# Tuning a nanobody against a plasmid stabilization protein

The target is a plasmid stabilization protein from Saprospirales.

Target sequence: MEPTYQIVLSSGAQQNLRDIYDYLHDHVSLETAEHVKEGLEAAIARLSQSPEANGLLKGHSSSIVYRRVLKWSYRIIFTIEEKQLIVVVIRVDNQKMSPSSLENLP

Starting nanobody, numbered sequentially along the chain: QVQLVESGGGLVRPGGSLRLSCAASGSIFNFYSMGWYRQAPGKQRELVARITRYGIATYADSVKGRFTISRDNAKNAVYLQMNSLKPEDTAVYYCNAAKDWRGTTQYWGQGTQVTVSS

The two are predicted to dock like this:
Amino acid sequence: MEPTYQIVLSSGAQQNLRDIYDYLHDHVSLETAEHVKEGLEAAIARLSQSPEANGLLKGHSSSIVYRRVLKWSYRIIFTIEEKQLIVVVIRVDNQKMSPSSLENLP
Amino acid sequence: QVQLVESGGGLVRPGGSLRLSCAASGSIFNFYSMGWYRQAPGKQRELVARITRYGIATYADSVKGRFTISRDNAKNAVYLQMNSLKPEDTAVYYCNAAKDWRGTTQYWGQGTQVTVSS
Repeated sequence: MEPTYQIVLSSGAQQNLRDIYDYLHDHVSLETAEHVKEGLEAAIARLSQSPEANGLLKGHSSSIVYRRVLKWSYRIIFTIEEKQLIVVVIRVDNQKMSPSSLENLP
Repeated sequence: QVQLVESGGGLVRPGGSLRLSCAASGSIFNFYSMGWYRQAPGKQRELVARITRYGIATYADSVKGRFTISRDNAKNAVYLQMNSLKPEDTAVYYCNAAKDWRGTTQYWGQGTQVTVSS
């Protein structure tokens, strides 16, 4: 039986999600903001199962192992605390961000 | 329409533990983000922890590593396990249900007192 991981958002990831929602709400529509919010949360929640099956994040200088999943134009960056069975989502950003943006990973 | 009832508060010594529970009424529990807030005398109410309907948790910096939020959708309940309690954790703790990130629809419990004192 595969273990189930608890999912935790860092304060940065929480802010990323709120910024995405607020932008869509203010510039597109409430319906789009809610749709994107639900889709991102569902994608993050699926990391509770087999998070290690997701690809490694490349292009960063940290010794910490980061992984990522893609949902629409967004990239969800996370770490796995295997002994505690916790996935920590560190960032949610746009796939088009330059490699230099990854230098601020904790 | 939604009623929230907290329990599990009390007096505990520094370093002790408490587990708060919040029972939610109604079938709409599964559509709401649930959270715990606290208010100490003379201070503004502050977020302690939230958990989305999908089980994604967020914590205030001051409680990370010490508190754990969880929810049981089958029982319409949300919990806060509080370990390594400090005097600064003394507050009234409130359960909250919110529909969206902007907080336009919210429900609050009546609160439960937590006192951490030697």

All structures and binding outcomes here are predictions, with no laboratory measurement behind them.

## Step 1

The nanobody with Y54->L + A57->L outperforms the starting design in silico. Both positions lie in CDR2. L57 keeps alanine's backbone hydrogen bonds to target strand residues I7 and L9, and adds packing against Q6, I7 and V8. L54 gives up tyrosine's hydrogen bond to target E38 and its contact with A42, but still rests on E41 and A45. Better coverage of the strand plausibly explains the gain, although neither mutation is tested alone. This variant becomes the working design.

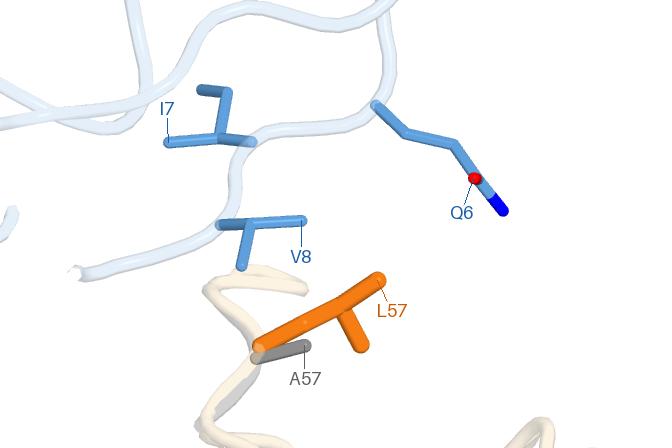
A57->L beside target Q6, I7 and V8, with the old side chain gray, the new one orange and target residues blue. Dashes in these pictures mark polar contacts in a single prediction; the description keeps to bonds found in a majority of the models.

## Step 2

I56->P + D100->H is predicted to be severely damaging. No reliable binding arrangement emerges. In the working design, I56 in CDR2 nestles against target L9, E41 and I44, while D100 in CDR3 sits near the similarly charged target E34. Histidine should ease that repulsion, so suspicion falls on proline, which could both reduce packing and distort the backbone beside the strand pairing.

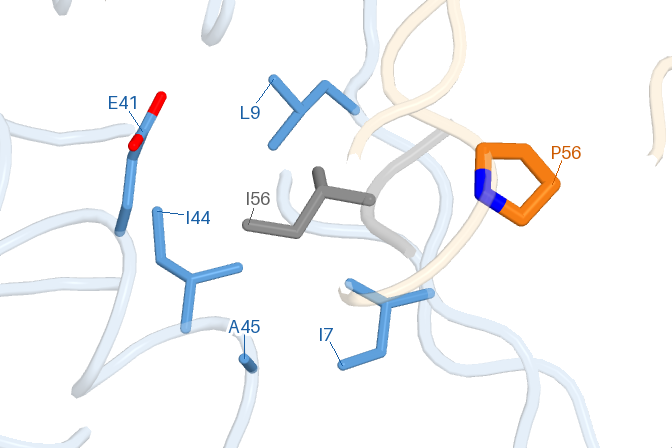
I56->P overlaid on the working design's pose, with target I7, L9, E41, I44 and A45.

## Step 3

With R53->F + L54->Y + L57->S, predicted binding is sharply reduced. The binder cannot be placed with confidence. Beforehand, R53 only grazes target E38, whereas L54 lies against the target helix and L57 against the strand. Tyrosine at 54 is compatible with the starting complex, so the small polar serine or the new phenylalanine seems the likelier cause.

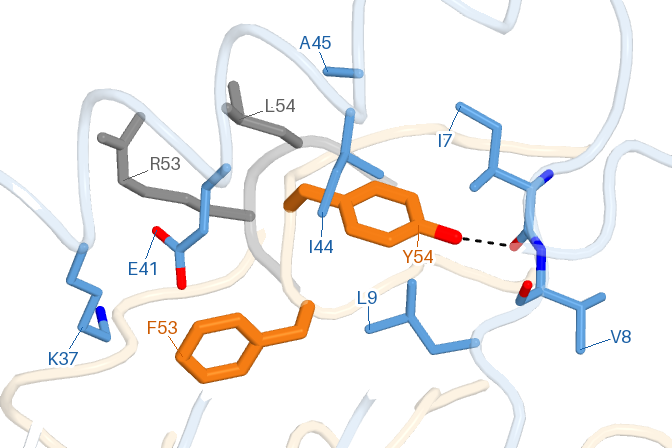
L54->Y and R53->F, shown with target residues including K37, E41, I44 and A45.

## Step 4

The G55->L + Y59->N + D100->Y variant underperforms badly in silico, and its position on the target is uncertain. In CDR2, G55 originally brushes target I7 and Y59 leans on target V8. Leucine may crowd a spot suited to glycine, asparagine offers valine less nonpolar surface, and tyrosine adds bulk near target E34. These effects cannot be separated.

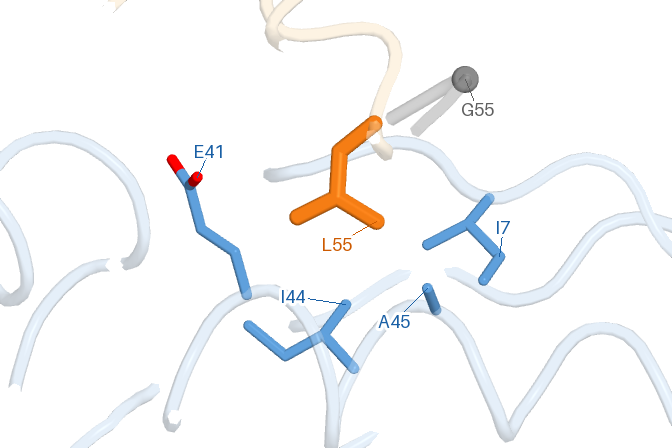
G55->L with target I7, E41, I44 and A45.

## Step 5

Predicted binding is greatly reduced by I56->V + L57->A + R102->S, with no dependable model of the complex. Each mutation shortens a contacting side chain. Besides trimming the CDR2 packing residues, the set removes a CDR3 arginine that forms salt bridges with target D22 and D26, lies against Y21 and H25, and hydrogen-bonds to H25. The losses may be cumulative.

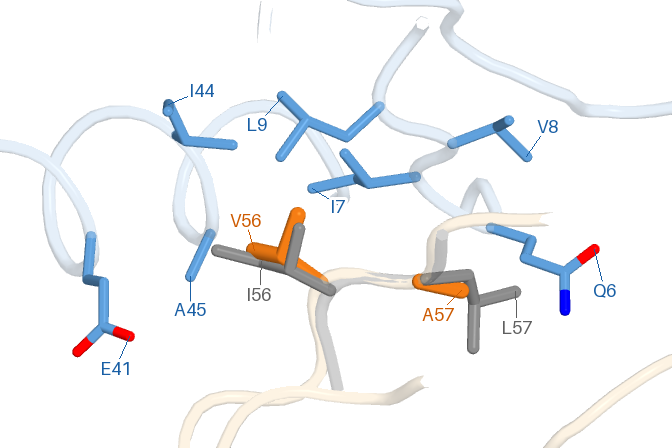
I56->V and L57->A with target Q6 through L9, E41, I44 and A45.

## Step 6

I56->A + Y59->E + R102->K is predicted to be highly damaging. The model settles on no convincing placement, leaving only the old contacts as a guide. Alanine probably cannot fill the space by target L9 and I44, and glutamate is a poor partner for target V8. Lysine preserves the charge facing target D22 and D26, though with different hydrogen-bonding geometry.

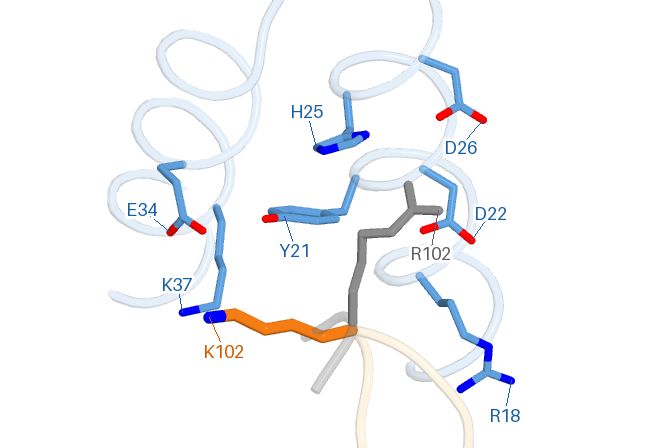
R102->K with target residues including Y21, D22, H25 and D26.

## Step 7

F31->L + R102->N is predicted to be tolerated, performing about as well as the working design. Position 31 in CDR1 makes no lasting target contact with either side chain. N102 still lies against target Y21, but loses the salt bridges to D22 and D26 and the contacts with H25. Those bridges may contribute little, as is common when water competes for charged groups. Neither mutation is carried forward.

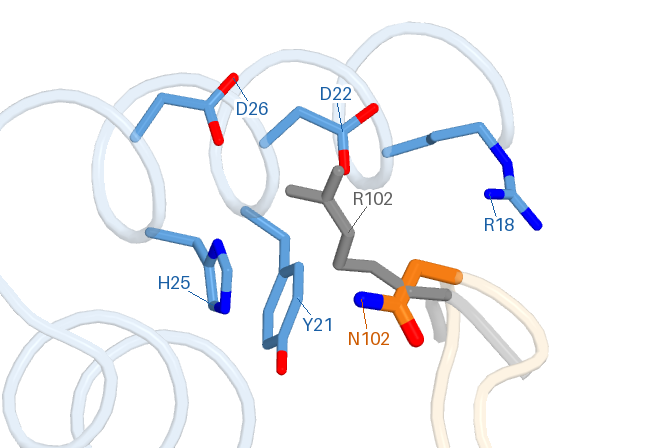
R102->N alongside target R18, Y21, D22, H25 and D26.

## Step 8

With L54->I + L57->R, the binder underperforms in silico. I54 touches target E41 but no longer A45. R57 retains the backbone hydrogen bonds and the contacts with target Q6 and V8, yet loses packing against I7. Farther away, binder W101 loses its backbone hydrogen bond to target R18. Leucine's shape apparently fits better at one or both positions.

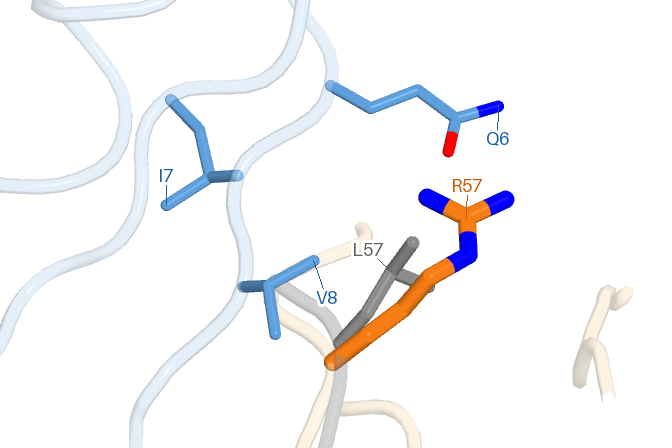
L57->R next to target Q6, I7 and V8.

## Step 9

L57->T + R102->S leaves predicted binding much reduced. T57 keeps the strand pairing and adds a hydrogen bond to the backbone of target I7, but leucine's packing across Q6, I7 and V8 disappears. S102 only skims target R18, Y21 and D22. Binder D100 gains packing and a hydrogen bond with target Y21, without rescuing the design. Since step 7 tolerates losing the arginine, position 57 is the stronger suspect, though serine may also contribute.

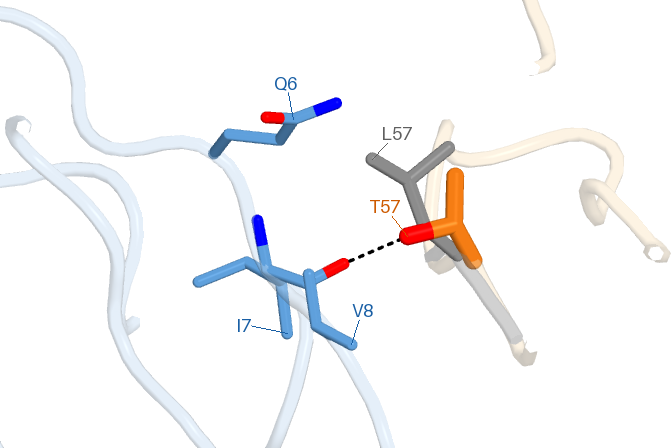
L57->T with target Q6, I7 and V8.

## Step 10

The combination I56->A + T58->R + R102->K underperforms by a wide margin in silico and yields no trustworthy bound structure. In CDR2, a long, charged arginine replaces the compact threonine resting on target Q14. The other mutations repeat those in step 6, which suggests a shared cause, plausibly the loss of isoleucine's nonpolar bulk.

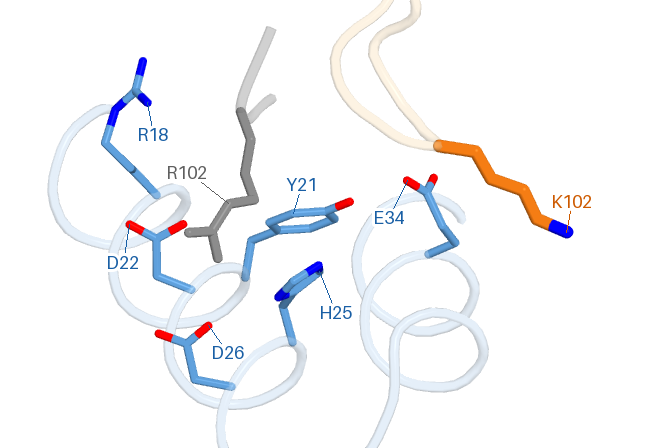
R102->K superimposed on the working design's pose, near target Y21, D22, H25 and D26.

## Step 11

T52->R + I56->Y + R102->S is predicted to be very damaging. How this variant would sit is unresolved. T52 in CDR2 previously makes only glancing contact with target E41, which binder I56 also touches. Arginine could complement that glutamate, but enlarging both side chains may overcrowd the area, while serine cannot maintain the salt bridges of R102.

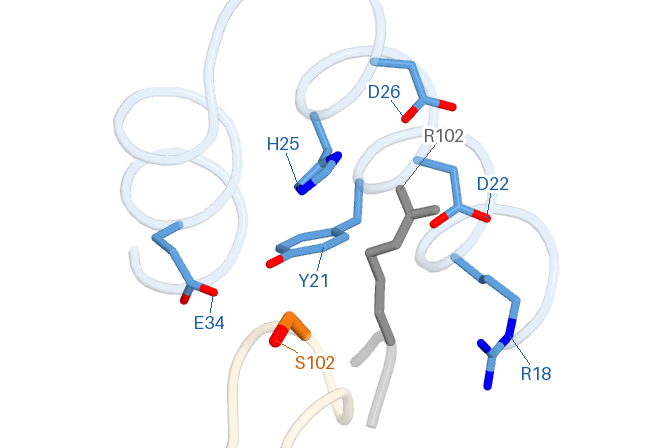
R102->S laid onto the working design's pose, with target R18, Y21, D22, H25 and D26.

## Step 12

For R53->L + G55->L + I56->T, predicted binding is steeply reduced, and no credible complex is found. Binder R53 and G55 have little direct contact to lose. Threonine is branched like isoleucine, but is smaller and would bring a hydroxyl toward nonpolar target L9 and I44. That mismatch, or losing glycine's flexibility as in step 4, could be responsible.

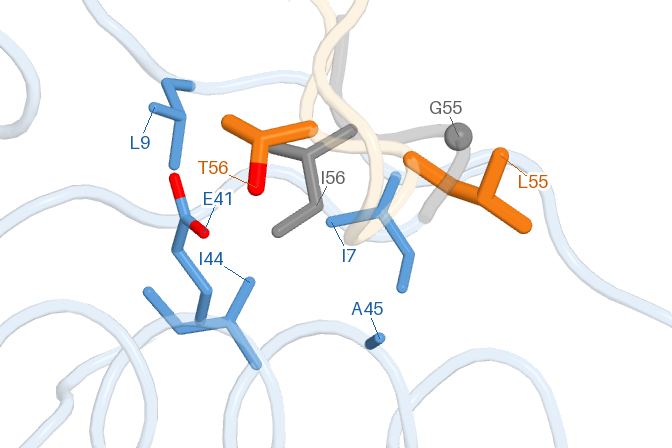
I56->T and G55->L overlaid on the working design's pose, with target I7, L9, E41, I44 and A45.

## Step 13

R53->K + D100->R + W101->M strongly outperforms the working design in silico. R100 lies against target E34, putting a positive side chain where a negative one faced the glutamate. Next along CDR3, M101 keeps tryptophan's contacts with target Y21 and K37 and the backbone hydrogen bond to R18, while giving up L17 and E41. K53 has no persistent target contact.

Relief of charge repulsion is a reasonable inference, and flexible methionine may also fit more easily. However, steps 2 and 4 also remove D100, alongside other mutations, and fare poorly, so its removal guarantees nothing. All three mutations join the working design.

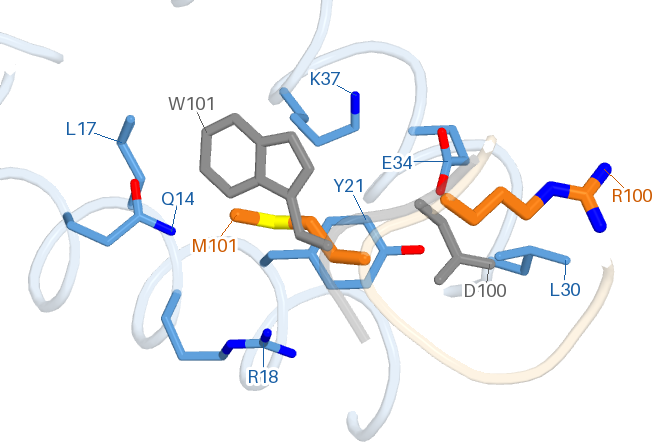
W101->M and D100->R with target residues including L17, R18, Y21, E34 and K37.

## Step 14

L54->Y + I56->P + R102->H is predicted to be deeply damaging, leaving the binding geometry undefined. In the current working design, L54 covers target E41, A42 and A45, and I56 spans target I7, L9, E41, I44 and A45. Mostly neutral histidine is unlikely to preserve the salt bridges of R102, but steps 2 and 7 point more toward proline as the problem.

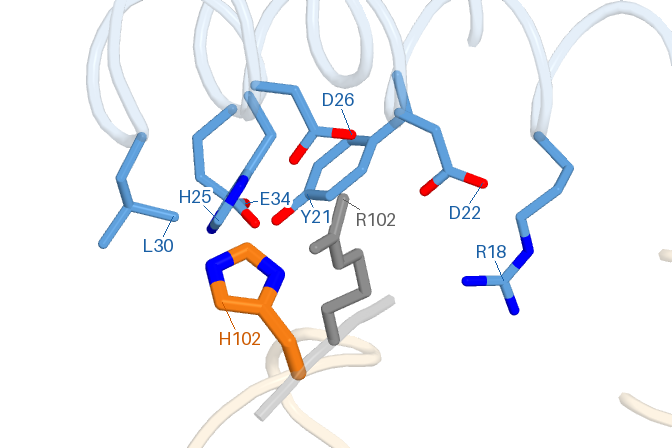
R102->H placed on the working design's pose, beside target Y21, D22, H25 and D26.

## Step 15

With F29->S + T52->H + R102->N, predicted binding is improved. Where threonine scarcely reaches target E41, H52 both packs against it and hydrogen-bonds to it, and binder Y32 in CDR1 gains the same interactions. N102 surrenders the salt bridges and only brushes target Y21, L30 and E34. Contact with target E34 also passes from binder R100 to M101. Position 29 in CDR1 has no stable contact before or after.

Since R102->N also appears in the neutral step 7, the new interactions around target E41 are the likeliest source of the gain, though this is not isolated. The working design takes all three mutations.

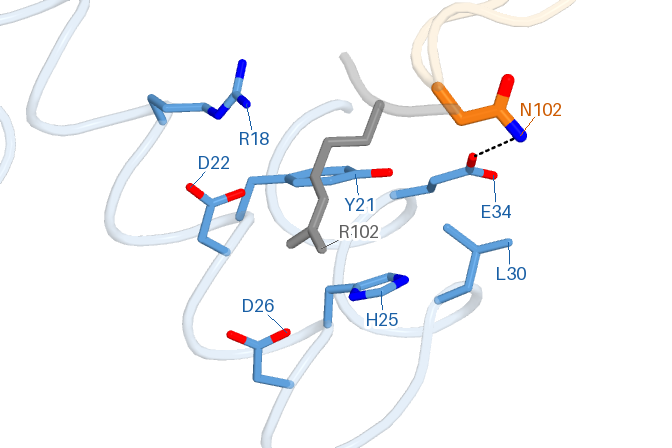
R102->N with target residues including Y21, D22, D26, L30 and E34.

## Step 16

The Y32->T + I56->Q variant underperforms heavily in silico and has no well-defined place on the target. Threonine is probably too short to reproduce tyrosine's hydrogen bond to target E41. Glutamine would put a polar amide among target I7, L9, I44 and A45. Either could be costly, and the working design stays as it is.

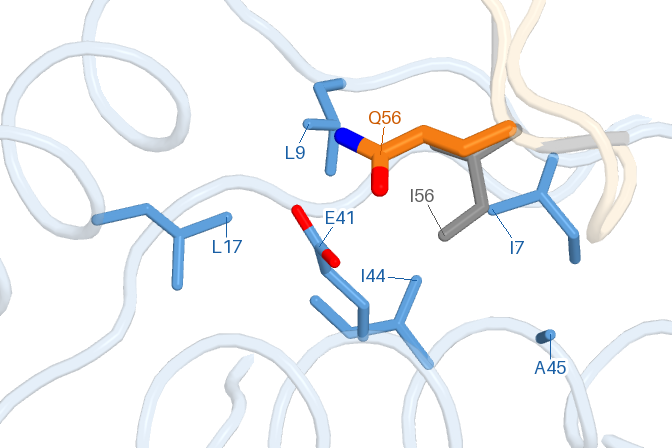
I56->Q superimposed on the working design's pose, with target I7, L9, E41, I44 and A45.

## The resulting design

The best design comes from step 15 and far outperforms the starting nanobody in silico. It carries F29->S + T52->H + R53->K + Y54->L + A57->L + D100->R + W101->M + R102->N, and its interface is predicted with confidence.

Final sequence: QVQLVESGGGLVRPGGSLRLSCAASGSISNFYSMGWYRQAPGKQRELVARIHKLGILTYADSVKGRFTISRDNAKNAVYLQMNSLKPEDTAVYYCNAAKRMNGTTQYWGQGTQVTVSS

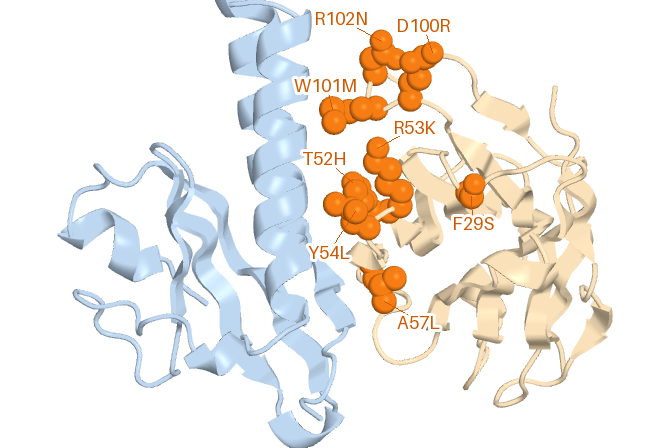
The whole final complex, with the target pale blue, the binder pale orange and side chains that differ from the start as orange spheres.

## What this target wants from a binder

The predictions favor a largely nonpolar CDR2 that engages both the target strand and the neighboring helix. Binder I56 bridges them, touching target I7, L9, E41, I44 and A45. Binder L57 pairs its backbone with target I7 and L9 while covering Q6 and V8, and binder L54 covers target A42 and A45. Binder T58 rests on target Q14, and framework residue D61 hydrogen-bonds to target S11.

Near the target's glutamates, the predictions favor hydrogen-bonding rings, Y32 and H52, against target E41. In CDR3 they favor arginine at 100 together with a flexible methionine at 101, which ends up against target Y21, E34, K37 and E38. Salt bridges from position 102 appear dispensable when asparagine takes that place.

The predictions argue against replacing I56: every variant that does so fares far worse, whether the substitute is smaller, larger, polar or proline. They also disfavor polar or charged side chains at 57 and, more tentatively, bulk at G55 or loss of the tyrosines at 32 and 59. Because mutations always come in groups here, each preference is an inference from combinations.